# An antibody Fv against a mycobacterial SnoaL-like protein

Tyr121 sat one residue from the end of the target chain, offering an aromatic ring beside the flexible, greasy side chain of Met122. The target was a SnoaL-like domain-containing protein from the Mycobacterium simiae complex, and the binder was an antibody Fv. All structures and outcomes here were computed rather than measured, so every verdict on binding is a prediction drawn from a modeled interface.

Target sequence: MTELNHPQPQLVFDIVDTMDVDKLATLFAEGARVVFGNQAPYVGQEAIKRGAKDFFDTIAGLKHTLMRVWEVGDDTIAHVEATYQRKDGTEVSLPVATIYHTNGDGKIDDYRVFFDVTPIYM

Starting Fv: VH: EVQLLESGGGLEQPGGSLRLSCVVSGFTEKPIFMNWVRQAPGKGLEWVAIILPVGNLTYHADSVKGRFTISRDDSKNTLFLQMNNLRAEDTAVYYCTTRIITKKNGYTYFWGQGTLVTVSS VL: DIVMTQSPLSLPVSPGEPASISCRSTQSLQFEDRNLLDWYLQKPGQSPQLLIYLASNRASGVPDRFSGSGSGTYFTLKISRVEAEDFGVYYCVQRLELPYTFGQGTKLEIK

A model of the two together, with the target as the first chain:
Amino acid sequence: MTELNHPQPQLVFDIVDTMDVDKLATLFAEGARVVFGNQAPYVGQEAIKRGAKDFFDTIAGLKHTLMRVWEVGDDTIAHVEATYQRKDGTEVSLPVATIYHTNGDGKIDDYRVFFDVTPIYM
Amino acid sequence: EVQLLESGGGLEQPGGSLRLSCVVSGFTEKPIFMNWVRQAPGKGLEWVAIILPVGNLTYHADSVKGRFTISRDDSKNTLFLQMNNLRAEDTAVYYCTTRIITKKNGYTYFWGQGTLVTVSS
Amino acid sequence: DIVMTQSPLSLPVSPGEPASISCRSTQSLQFEDRNLLDWYLQKPGQSPQLLIYLASNRASGVPDRFSGSGSGTYFTLKISRVEAEDFGVYYCVQRLELPYTFGQGTKLEIK
Repeated sequence: MTELNHPQPQLVFDIVDTMDVDKLATLFAEGARVVFGNQAPYVGQEAIKRGAKDFFDTIAGLKHTLMRVWEVGDDTIAHVEATYQRKDGTEVSLPVATIYHTNGDGKIDDYRVFFDVTPIYM
Repeated sequence: EVQLLESGGGLEQPGGSLRLSCVVSGFTEKPIFMNWVRQAPGKGLEWVAIILPVGNLTYHADSVKGRFTISRDDSKNTLFLQMNNLRAEDTAVYYCTTRIITKKNGYTYFWGQGTLVTVSS
Repeated sequence: DIVMTQSPLSLPVSPGEPASISCRSTQSLQFEDRNLLDWYLQKPGQSPQLLIYLASNRASGVPDRFSGSGSGTYFTLKISRVEAEDFGVYYCVQRLELPYTFGQGTKLEIK
């Protein structure tokens, strides 16, 4: 285990907040698994980029505010407030739990987002 | 410009099946919610099913749950309603409808012209 | 399920006169600072068209003679001066929770 290669939660969320699928993909191992709410998993770099693009195309902006972090071995558990900007300029902030596992190369190989997406589209 | 075009309606017997399609075109923004809403002859509007734009999260009215399945094919910009085990009370005009959120116009809703499904023996 | 009740079910009016239609829900439709209630007009032989979203916002292209108000469980659609093109059936619908439910409709008709 190397702390130098362990992605820090603030860095992870800063990259997600760019809404740039290519930058986002740099966080993940080649065969990584991403679970977004109640959806079926996205597995591998191309599926992850495709899923992220589908979501990002529905919003105008994204900002994570880090509330609290737990680190247990190679697992990181983050409670965040995620603020979504709708395309009409209105916003909604939602509580989100994100849990990710980091492999020996410092890449995320399992990334799970626990939240209810529906208020974004209300 | 923006169009929702339903097809696949027709006459069917109870217990039969039909598949409705709704081709969606002309959008510059990805549709947020895709729905089927139906209207029996001379009656009001009844929501049938919804599919969300992220993933394949779907919900169905209790009256059709287990018999109807909403789905979409984003590569063809097409919404579907698979209707199995049809009943006389499913007779209605079926509309597809969607909503987008834009900077200029806020919430904007679109409806197709509908496709008639008749279920009779 | 949230039940939506419209009143009146039939509203004869003469062109040039005001009209008012109410909609009640069995539960509050408020989510945060917004009320998840929309109004539609269905003209004869046409698909429904949106008039008001989130209780009080006029949809694009809707004349300012239409206004929506209310919150919680009671909502009103008003037409300040009815014009010939306004005749048809008006529906309210809640979007707070599934199943989405419509009122039974109000037929606005020539007196």

Numbering is sequential along each chain, with no antibody scheme applied. Binder residues are marked VH or VL, and all others belong to the target.

At the start, VH Ile32, Phe33 and Pro53 surrounded Tyr121, while VH Val54 lay against Phe36, Gln39 and Phe55. The VH CDR3 ran along the charged stretch of Arg86, Lys87 and Asp88, and the VL CDR1 covered Pro119 and Met122. Each round was built on and compared with the best design so far, called the baseline.

## The VH CDR3 and the target's C-terminus

Round 1 changed VH phenylalanine 33 to glycine, isoleucine 101 to lysine and tyrosine 107 to asparagine, and was predicted to be harmful. No reliable complex emerged. The mutations removed rings from Tyr121 and Met122 and put a positive charge where isoleucine had rested on Arg86, Lys87 and Asp88; any could have been responsible.

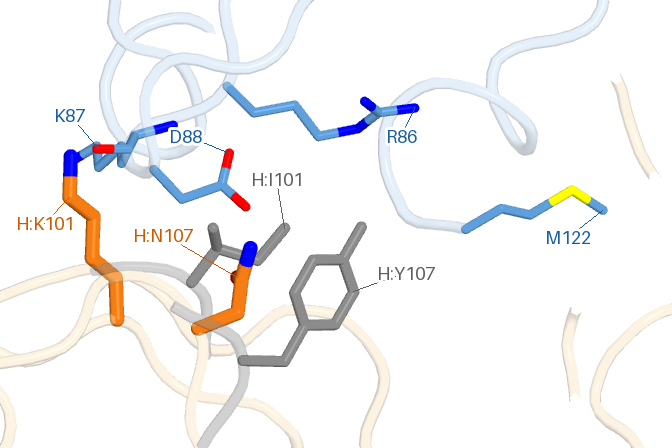
VH isoleucine 101 to lysine and tyrosine 107 to asparagine, overlaid on the earlier pose near Arg86, Lys87, Asp88 and Met122, with old side chains gray, new ones orange and target residues blue. Dashes in these pictures mark polar contacts in a single prediction; a bond that most other predictions lack is treated as absent in the text.

In round 2, VH arginine 99 to asparagine, in CDR3, was computed to be favorable and entered the baseline. Arginine had hydrogen-bonded to the Tyr121 backbone, whereas asparagine made no lasting contact. The contacts did not explain the gain, though a long, charged side chain may have been costly to accommodate there.

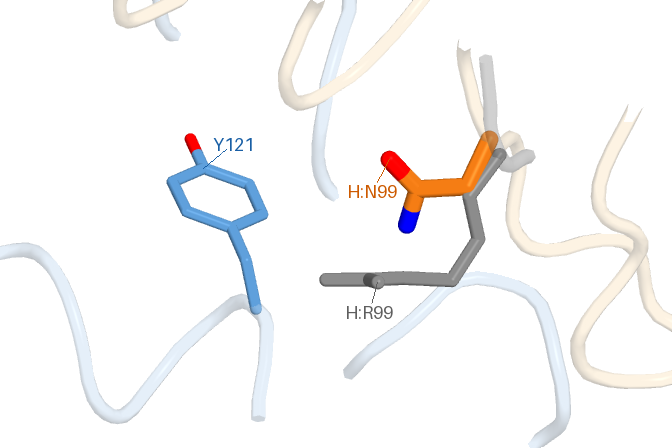
VH arginine 99 to asparagine, shown with Tyr121.

## The VH CDR2 and the patch around Phe55

Round 3 combined VH proline 53 to methionine, VH valine 54 to tyrosine and VL arginine 34 to histidine. It was predicted to be very harmful, leaving no trustworthy pose. Proline had touched Tyr121, valine had met Gln39 and Phe55, and arginine had bonded to the Met122 backbone. Two larger side chains may have crowded the CDR2 tip.

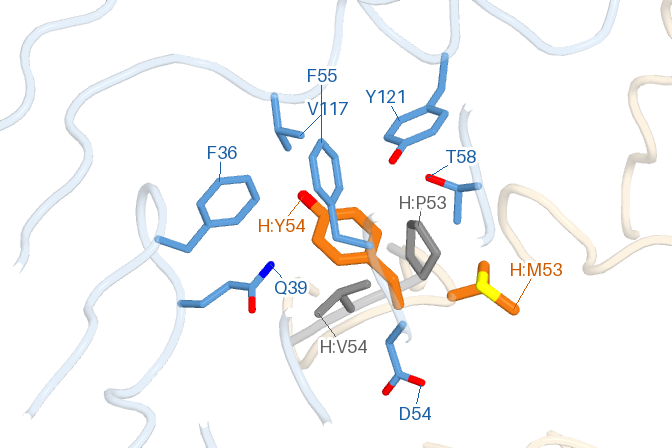
VH valine 54 to tyrosine and proline 53 to methionine, among Gln39, Phe55, Thr58 and Tyr121.

Mutating VH leucine 57 to tyrosine and VL leucine 36 to valine in round 4 was predicted to be harmless, but no improvement, so the baseline stayed. Tyrosine settled against Asn38, which leucine had only grazed, and valine preserved the contact with Met122. Both positions seemed to allow some change in size.

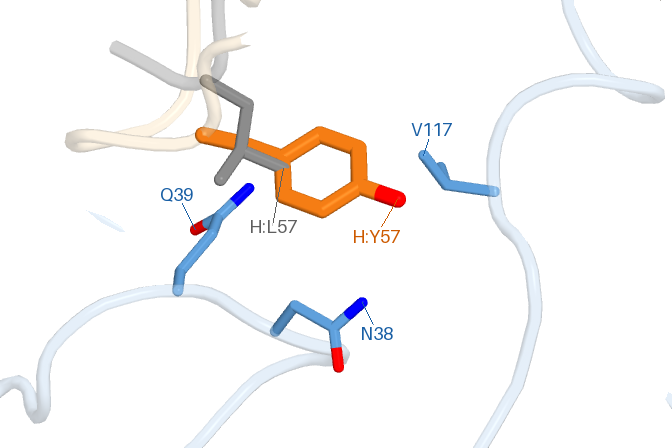
VH leucine 57 to tyrosine, near Asn38, Gln39 and Val117.

Round 5 took VH lysine 30 to asparagine, VH valine 54 to isoleucine and VL phenylalanine 31 to valine, and was computed to be strongly unfavorable. The complex could not be placed reliably. Lysine's salt bridge to Asp54 and phenylalanine's cover over Pro119 and Met122 were both at stake, so the extra carbon near Phe55 could not be blamed alone.

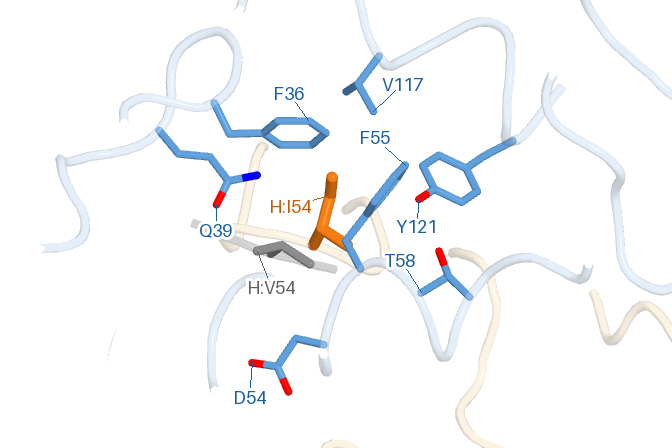
VH valine 54 to isoleucine, with Phe36, Gln39, Phe55 and Val117.

## From Arg86 to Ser93

For round 6, VH isoleucine 101 to leucine, VL glutamate 32 to glutamine and VL tyrosine 100 to isoleucine were together predicted to be helpful, and all joined the baseline. Leucine lay against Arg86 and Asp88, where isoleucine had met Lys87 and Asp88. Glutamine hydrogen-bonded to the Ser93 backbone, which suited an amide able to donate as well as accept, and VL Ile100 reached Met122, which tyrosine had not held.

Elsewhere, VH Tyr59 gained Thr118 and VL Leu98 gained Met122, while the salt bridge to Asp54, the backbone bond to Gln39 and the VH Tyr107 contact with Met122 disappeared. The interface had apparently resettled, and no single mutation could take the credit.

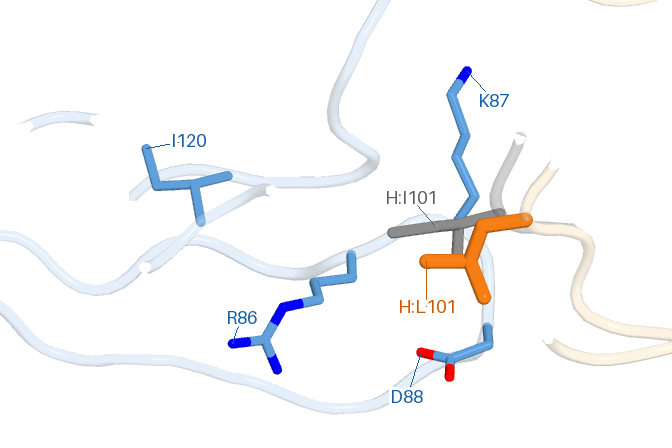
VH isoleucine 101 to leucine, beside Arg86, Lys87 and Asp88.

Round 7 paired VH threonine 102 to tyrosine with VL leucine 98 to valine and was predicted to be severely harmful. No dependable pose was found. A ring may not have fitted where threonine skimmed Asp88, or valine may have fallen short of Met122.

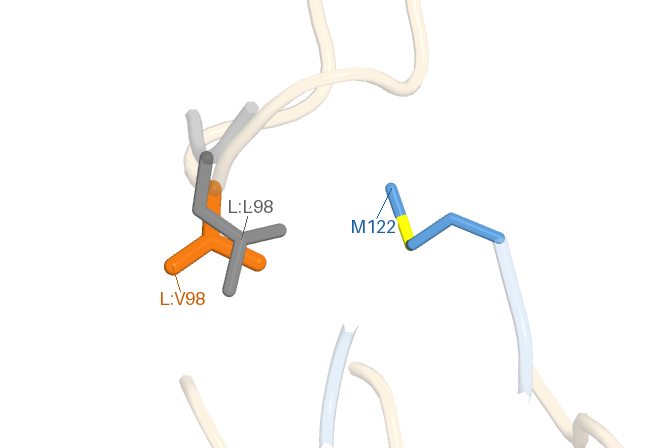
VL leucine 98 to valine, shown with Met122.

In round 8, VH asparagine 99 to arginine, VH leucine 101 to lysine and VL glutamine 32 to glutamate were computed to be highly unfavorable. The model gave no credible complex. This undid the helpful round 2 mutation, removed the amide that bonded to Ser93, and again put lysine near Arg86, where repulsion was plausible.

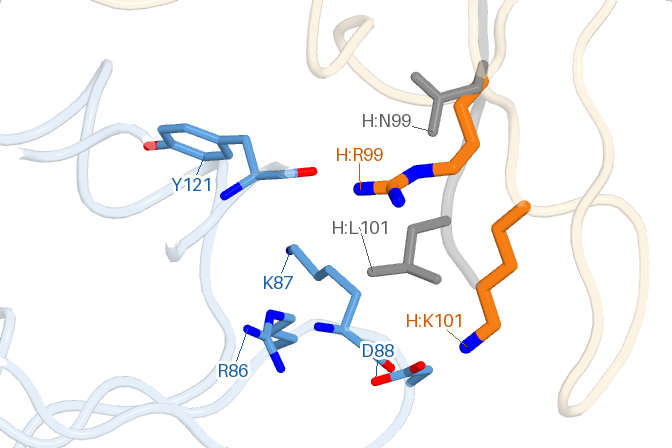
VH leucine 101 to lysine and asparagine 99 to arginine, overlaid on the earlier pose with Arg86, Lys87, Asp88 and Tyr121.

## Tyr121 and the Lys87 loop

Round 9 changed VH phenylalanine 33 to threonine and asparagine 105 to histidine; the pair was predicted to be helpful and was kept. A hydrogen bond from threonine to the Tyr121 backbone replaced the ring's contact with that residue. VH Ile32 let go of Tyr121, and VH Tyr107 met Arg86. Position 105 made no stable contact either way, making threonine the likelier, though unproven, contributor.

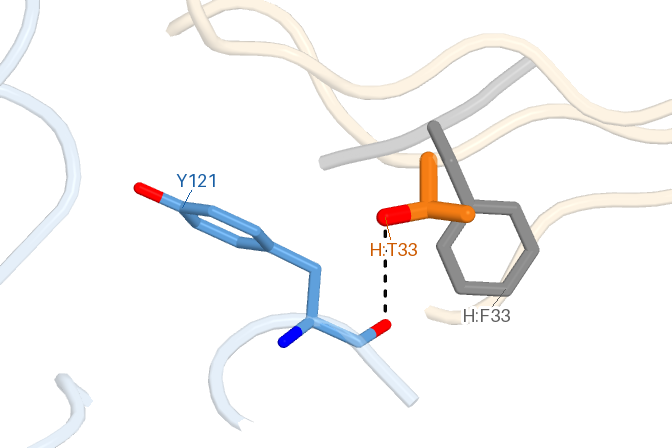
VH phenylalanine 33 to threonine, beside Tyr121.

Round 10, with VH lysine 103 to glutamate, VH tyrosine 109 to aspartate and VL leucine 96 to threonine, was computed to be favorable and became the baseline. Lysine had leaned on Asp88, whereas glutamate formed a backbone-to-backbone hydrogen bond with Lys87. Neither Asp109 nor Thr96 held the target. Added negative charge may have suited the neighborhood of Arg86 and Lys87, although no new salt bridge appeared. VH Thr33 now rested on Tyr121, VL Arg95 came near Arg86, and VL Leu98 left Met122.

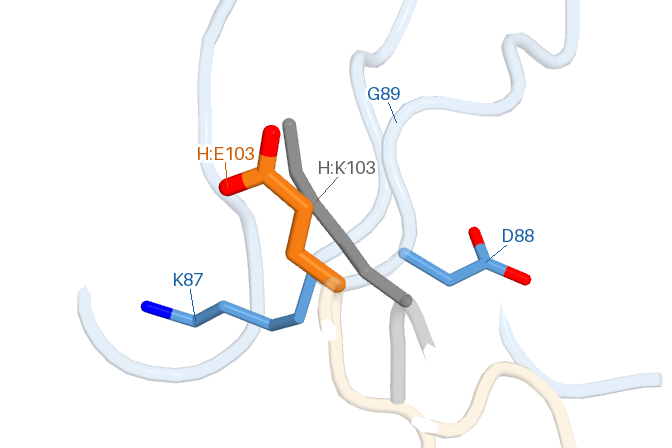
VH lysine 103 to glutamate, along Lys87, Asp88 and Gly89.

VH proline 53 to methionine, VH glycine 106 to histidine and VL glutamine 32 to lysine made up round 11, predicted to be very harmful. Methionine lost proline's contacts with Thr58 and Tyr121, histidine still only brushed Asp88, and lysine gave up the Ser93 hydrogen bond. VH Val54 also left Val117, suggesting that proline had helped shape the CDR2 tip.

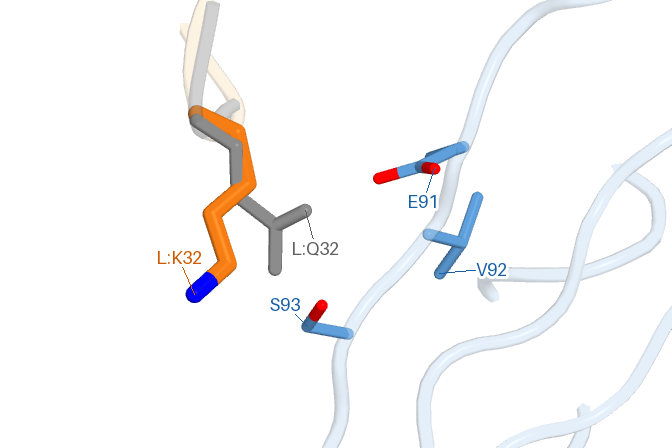
VL glutamine 32 to lysine, beside Glu91, Val92 and Ser93.

## Gln39, Thr118 and the flanks of the site

Round 12 introduced VH glycine 55 to tyrosine, VH tyrosine 59 to histidine and VL isoleucine 100 to alanine, and was computed to be unfavorable. The new tyrosine reached Phe36, Gln39, Phe55, Phe115 and Val117, where glycine had hardly touched Gln39. But histidine lost the hydrogen bond to Thr118, alanine lost Met122, and VH Thr33 left Tyr121. The added hydrophobic contact apparently did not compensate.

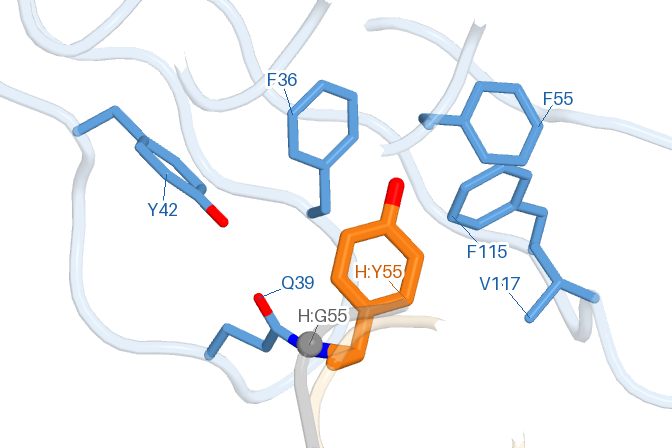
VH glycine 55 to tyrosine, among Phe36, Gln39, Phe55, Phe115 and Val117.

In round 13, VH threonine 33 to asparagine, leucine 52 to arginine and glycine 106 to leucine were predicted to be badly harmful. The binding mode became uncertain. Threonine and leucine had both touched Tyr121, and leucine also Thr118, so arginine probably brought charge into a snug, uncharged spot, though its effect was not isolated.

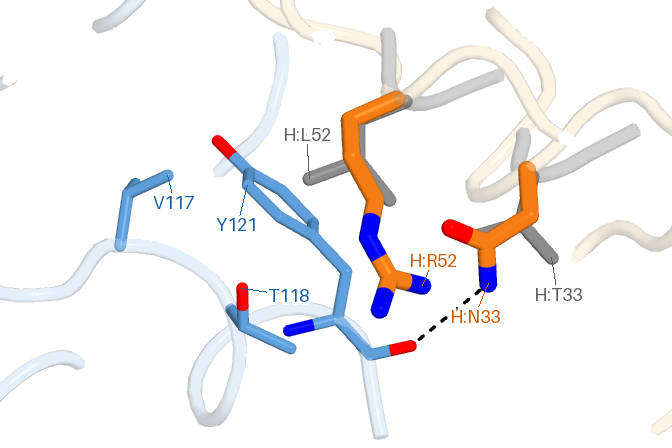
VH leucine 52 to arginine and threonine 33 to asparagine, near Val117, Thr118 and Tyr121.

Round 14 changed VH proline 31 to histidine, VH leucine 101 to glutamine and VL arginine 34 to histidine, a set computed to be strongly unfavorable. VH His31 gained Asp54, but glutamine merely grazed Lys87 in place of leucine's hold on Arg86 and Asp88. VL His34 touched Thr90 and lost arginine's bond to the Glu91 backbone. The VH Glu103 backbone bond also went, so escaping the like charge of Arg86 evidently was not enough.

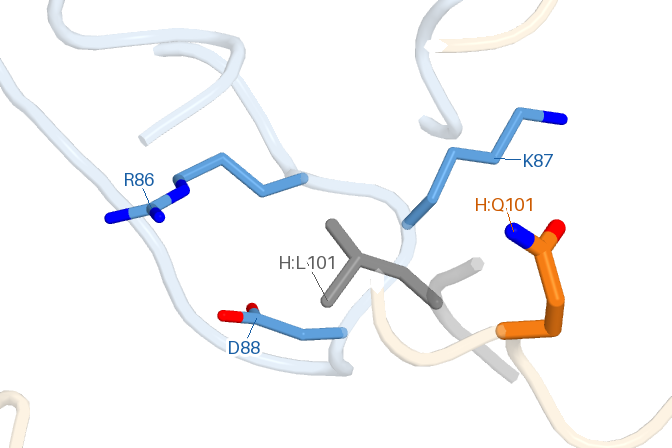
VH leucine 101 to glutamine, with Arg86, Lys87 and Asp88.

Round 15 tried VH lysine 30 to glutamine, VH tyrosine 59 to tryptophan and VL isoleucine 100 to leucine, and was predicted to be harmful. Position 30 stayed clear of the target. Tryptophan lay against Thr118 without tyrosine's hydrogen bond, and leucine scarcely reached Met122. As in round 12, both positions changed together, so their effects could not be separated.

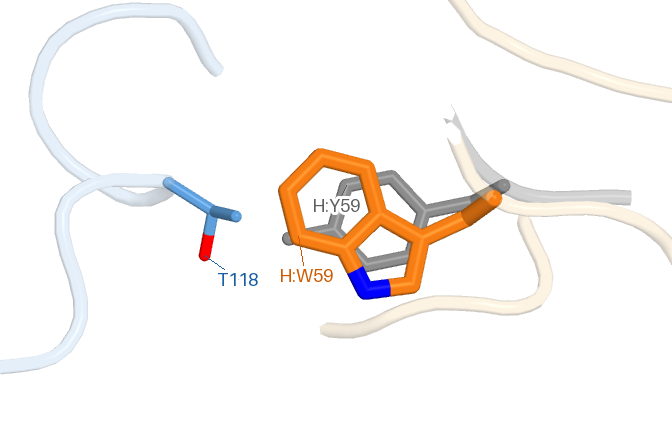
VH tyrosine 59 to tryptophan, beside Thr118.

Tyrosines replaced two VH leucines in round 16, leucine 52 to tyrosine and leucine 57 to tyrosine, and the result was computed to be unfavorable. Tyr52 kept Thr118 and Tyr121, while Tyr57 added Val117 and a bond to the Asn38 backbone. However, VH Thr33 left Tyr121 and VL Arg95 left Met122. Since Tyr57 had been tolerated on an earlier baseline, bulk at 52 was the likelier cause.

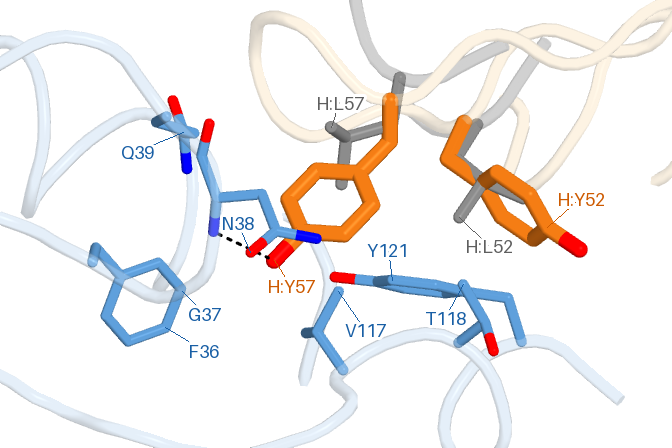
VH leucine 57 to tyrosine and leucine 52 to tyrosine, near Asn38, Gln39, Val117, Thr118 and Tyr121.

Round 17 combined VH leucine 101 to phenylalanine with glycine 106 to leucine and was predicted to be very harmful. Phenylalanine kept Asp88 but lost Arg86, and Leu106 found no lasting partner. The backbone bond to Lys87 and the VL Ile100 contact with Met122 vanished, suggesting that the extra bulk had displaced CDR3.

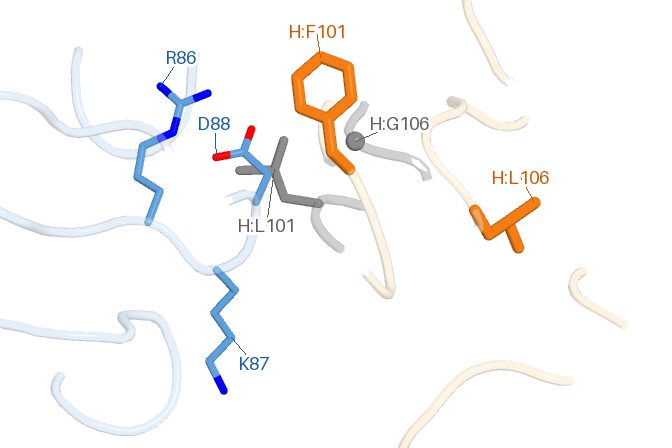
VH leucine 101 to phenylalanine and glycine 106 to leucine, beside Arg86, Lys87 and Asp88.

## What the site asks of a binder

The best design was the round 10 baseline, which carried the mutations of rounds 2, 6, 9 and 10. It had a confidently modeled interface and was predicted to bind far better than the starting Fv.

Final Fv: VH: EVQLLESGGGLEQPGGSLRLSCVVSGFTEKPITMNWVRQAPGKGLEWVAIILPVGNLTYHADSVKGRFTISRDDSKNTLFLQMNNLRAEDTAVYYCTTNILTEKHGYTDFWGQGTLVTVSS VL: DIVMTQSPLSLPVSPGEPASISCRSTQSLQFQDRNLLDWYLQKPGQSPQLLIYLASNRASGVPDRFSGSGSGTYFTLKISRVEAEDFGVYYCVQRTELPITFGQGTKLEIK

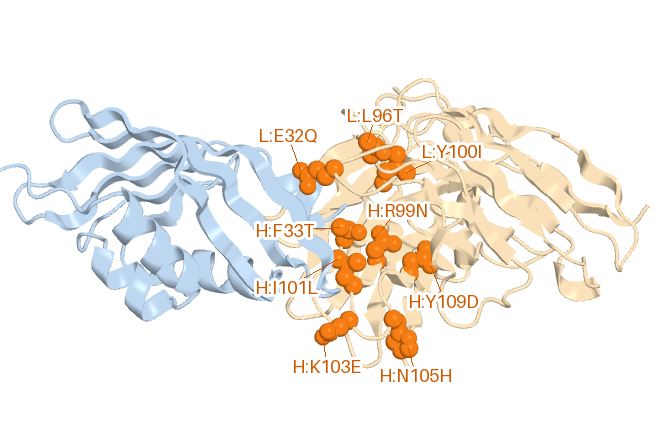
The final complex, with the target pale blue, the binder pale orange and side chains that differ from the start as orange spheres.

The predictions favored compact, uncharged side chains around Tyr121: VH Thr33, Leu52, Pro53 and Val54, the last also meeting Phe55 and Val117. Nearby, they favored asparagine over arginine at VH 99, the only mutation tested alone. Thr118 suited the hydrogen-bonding VH Tyr59, and Met122 the branched, hydrophobic VL Ile100 alongside VL Arg95, with VL Phe31 covering Val92 and Pro119.

Along the charged stretch, the preferred design placed aliphatic VH Leu101 against Arg86 and Asp88. It bonded to the target backbone at Lys87 through the main chain of VH Glu103, at Glu91 through VL Arg34, and at Ser93 through neutral VL Gln32.

The predictions disfavored designs that enlarged VH 52 to 55 or Gly106, put a charged, polar or aromatic residue at VH 101, charged VL 32, or replaced VL Arg34 with histidine, although each of these was tested only alongside other mutations. New contacts at the flanks did not pay when the hold on Tyr121 and Met122 loosened.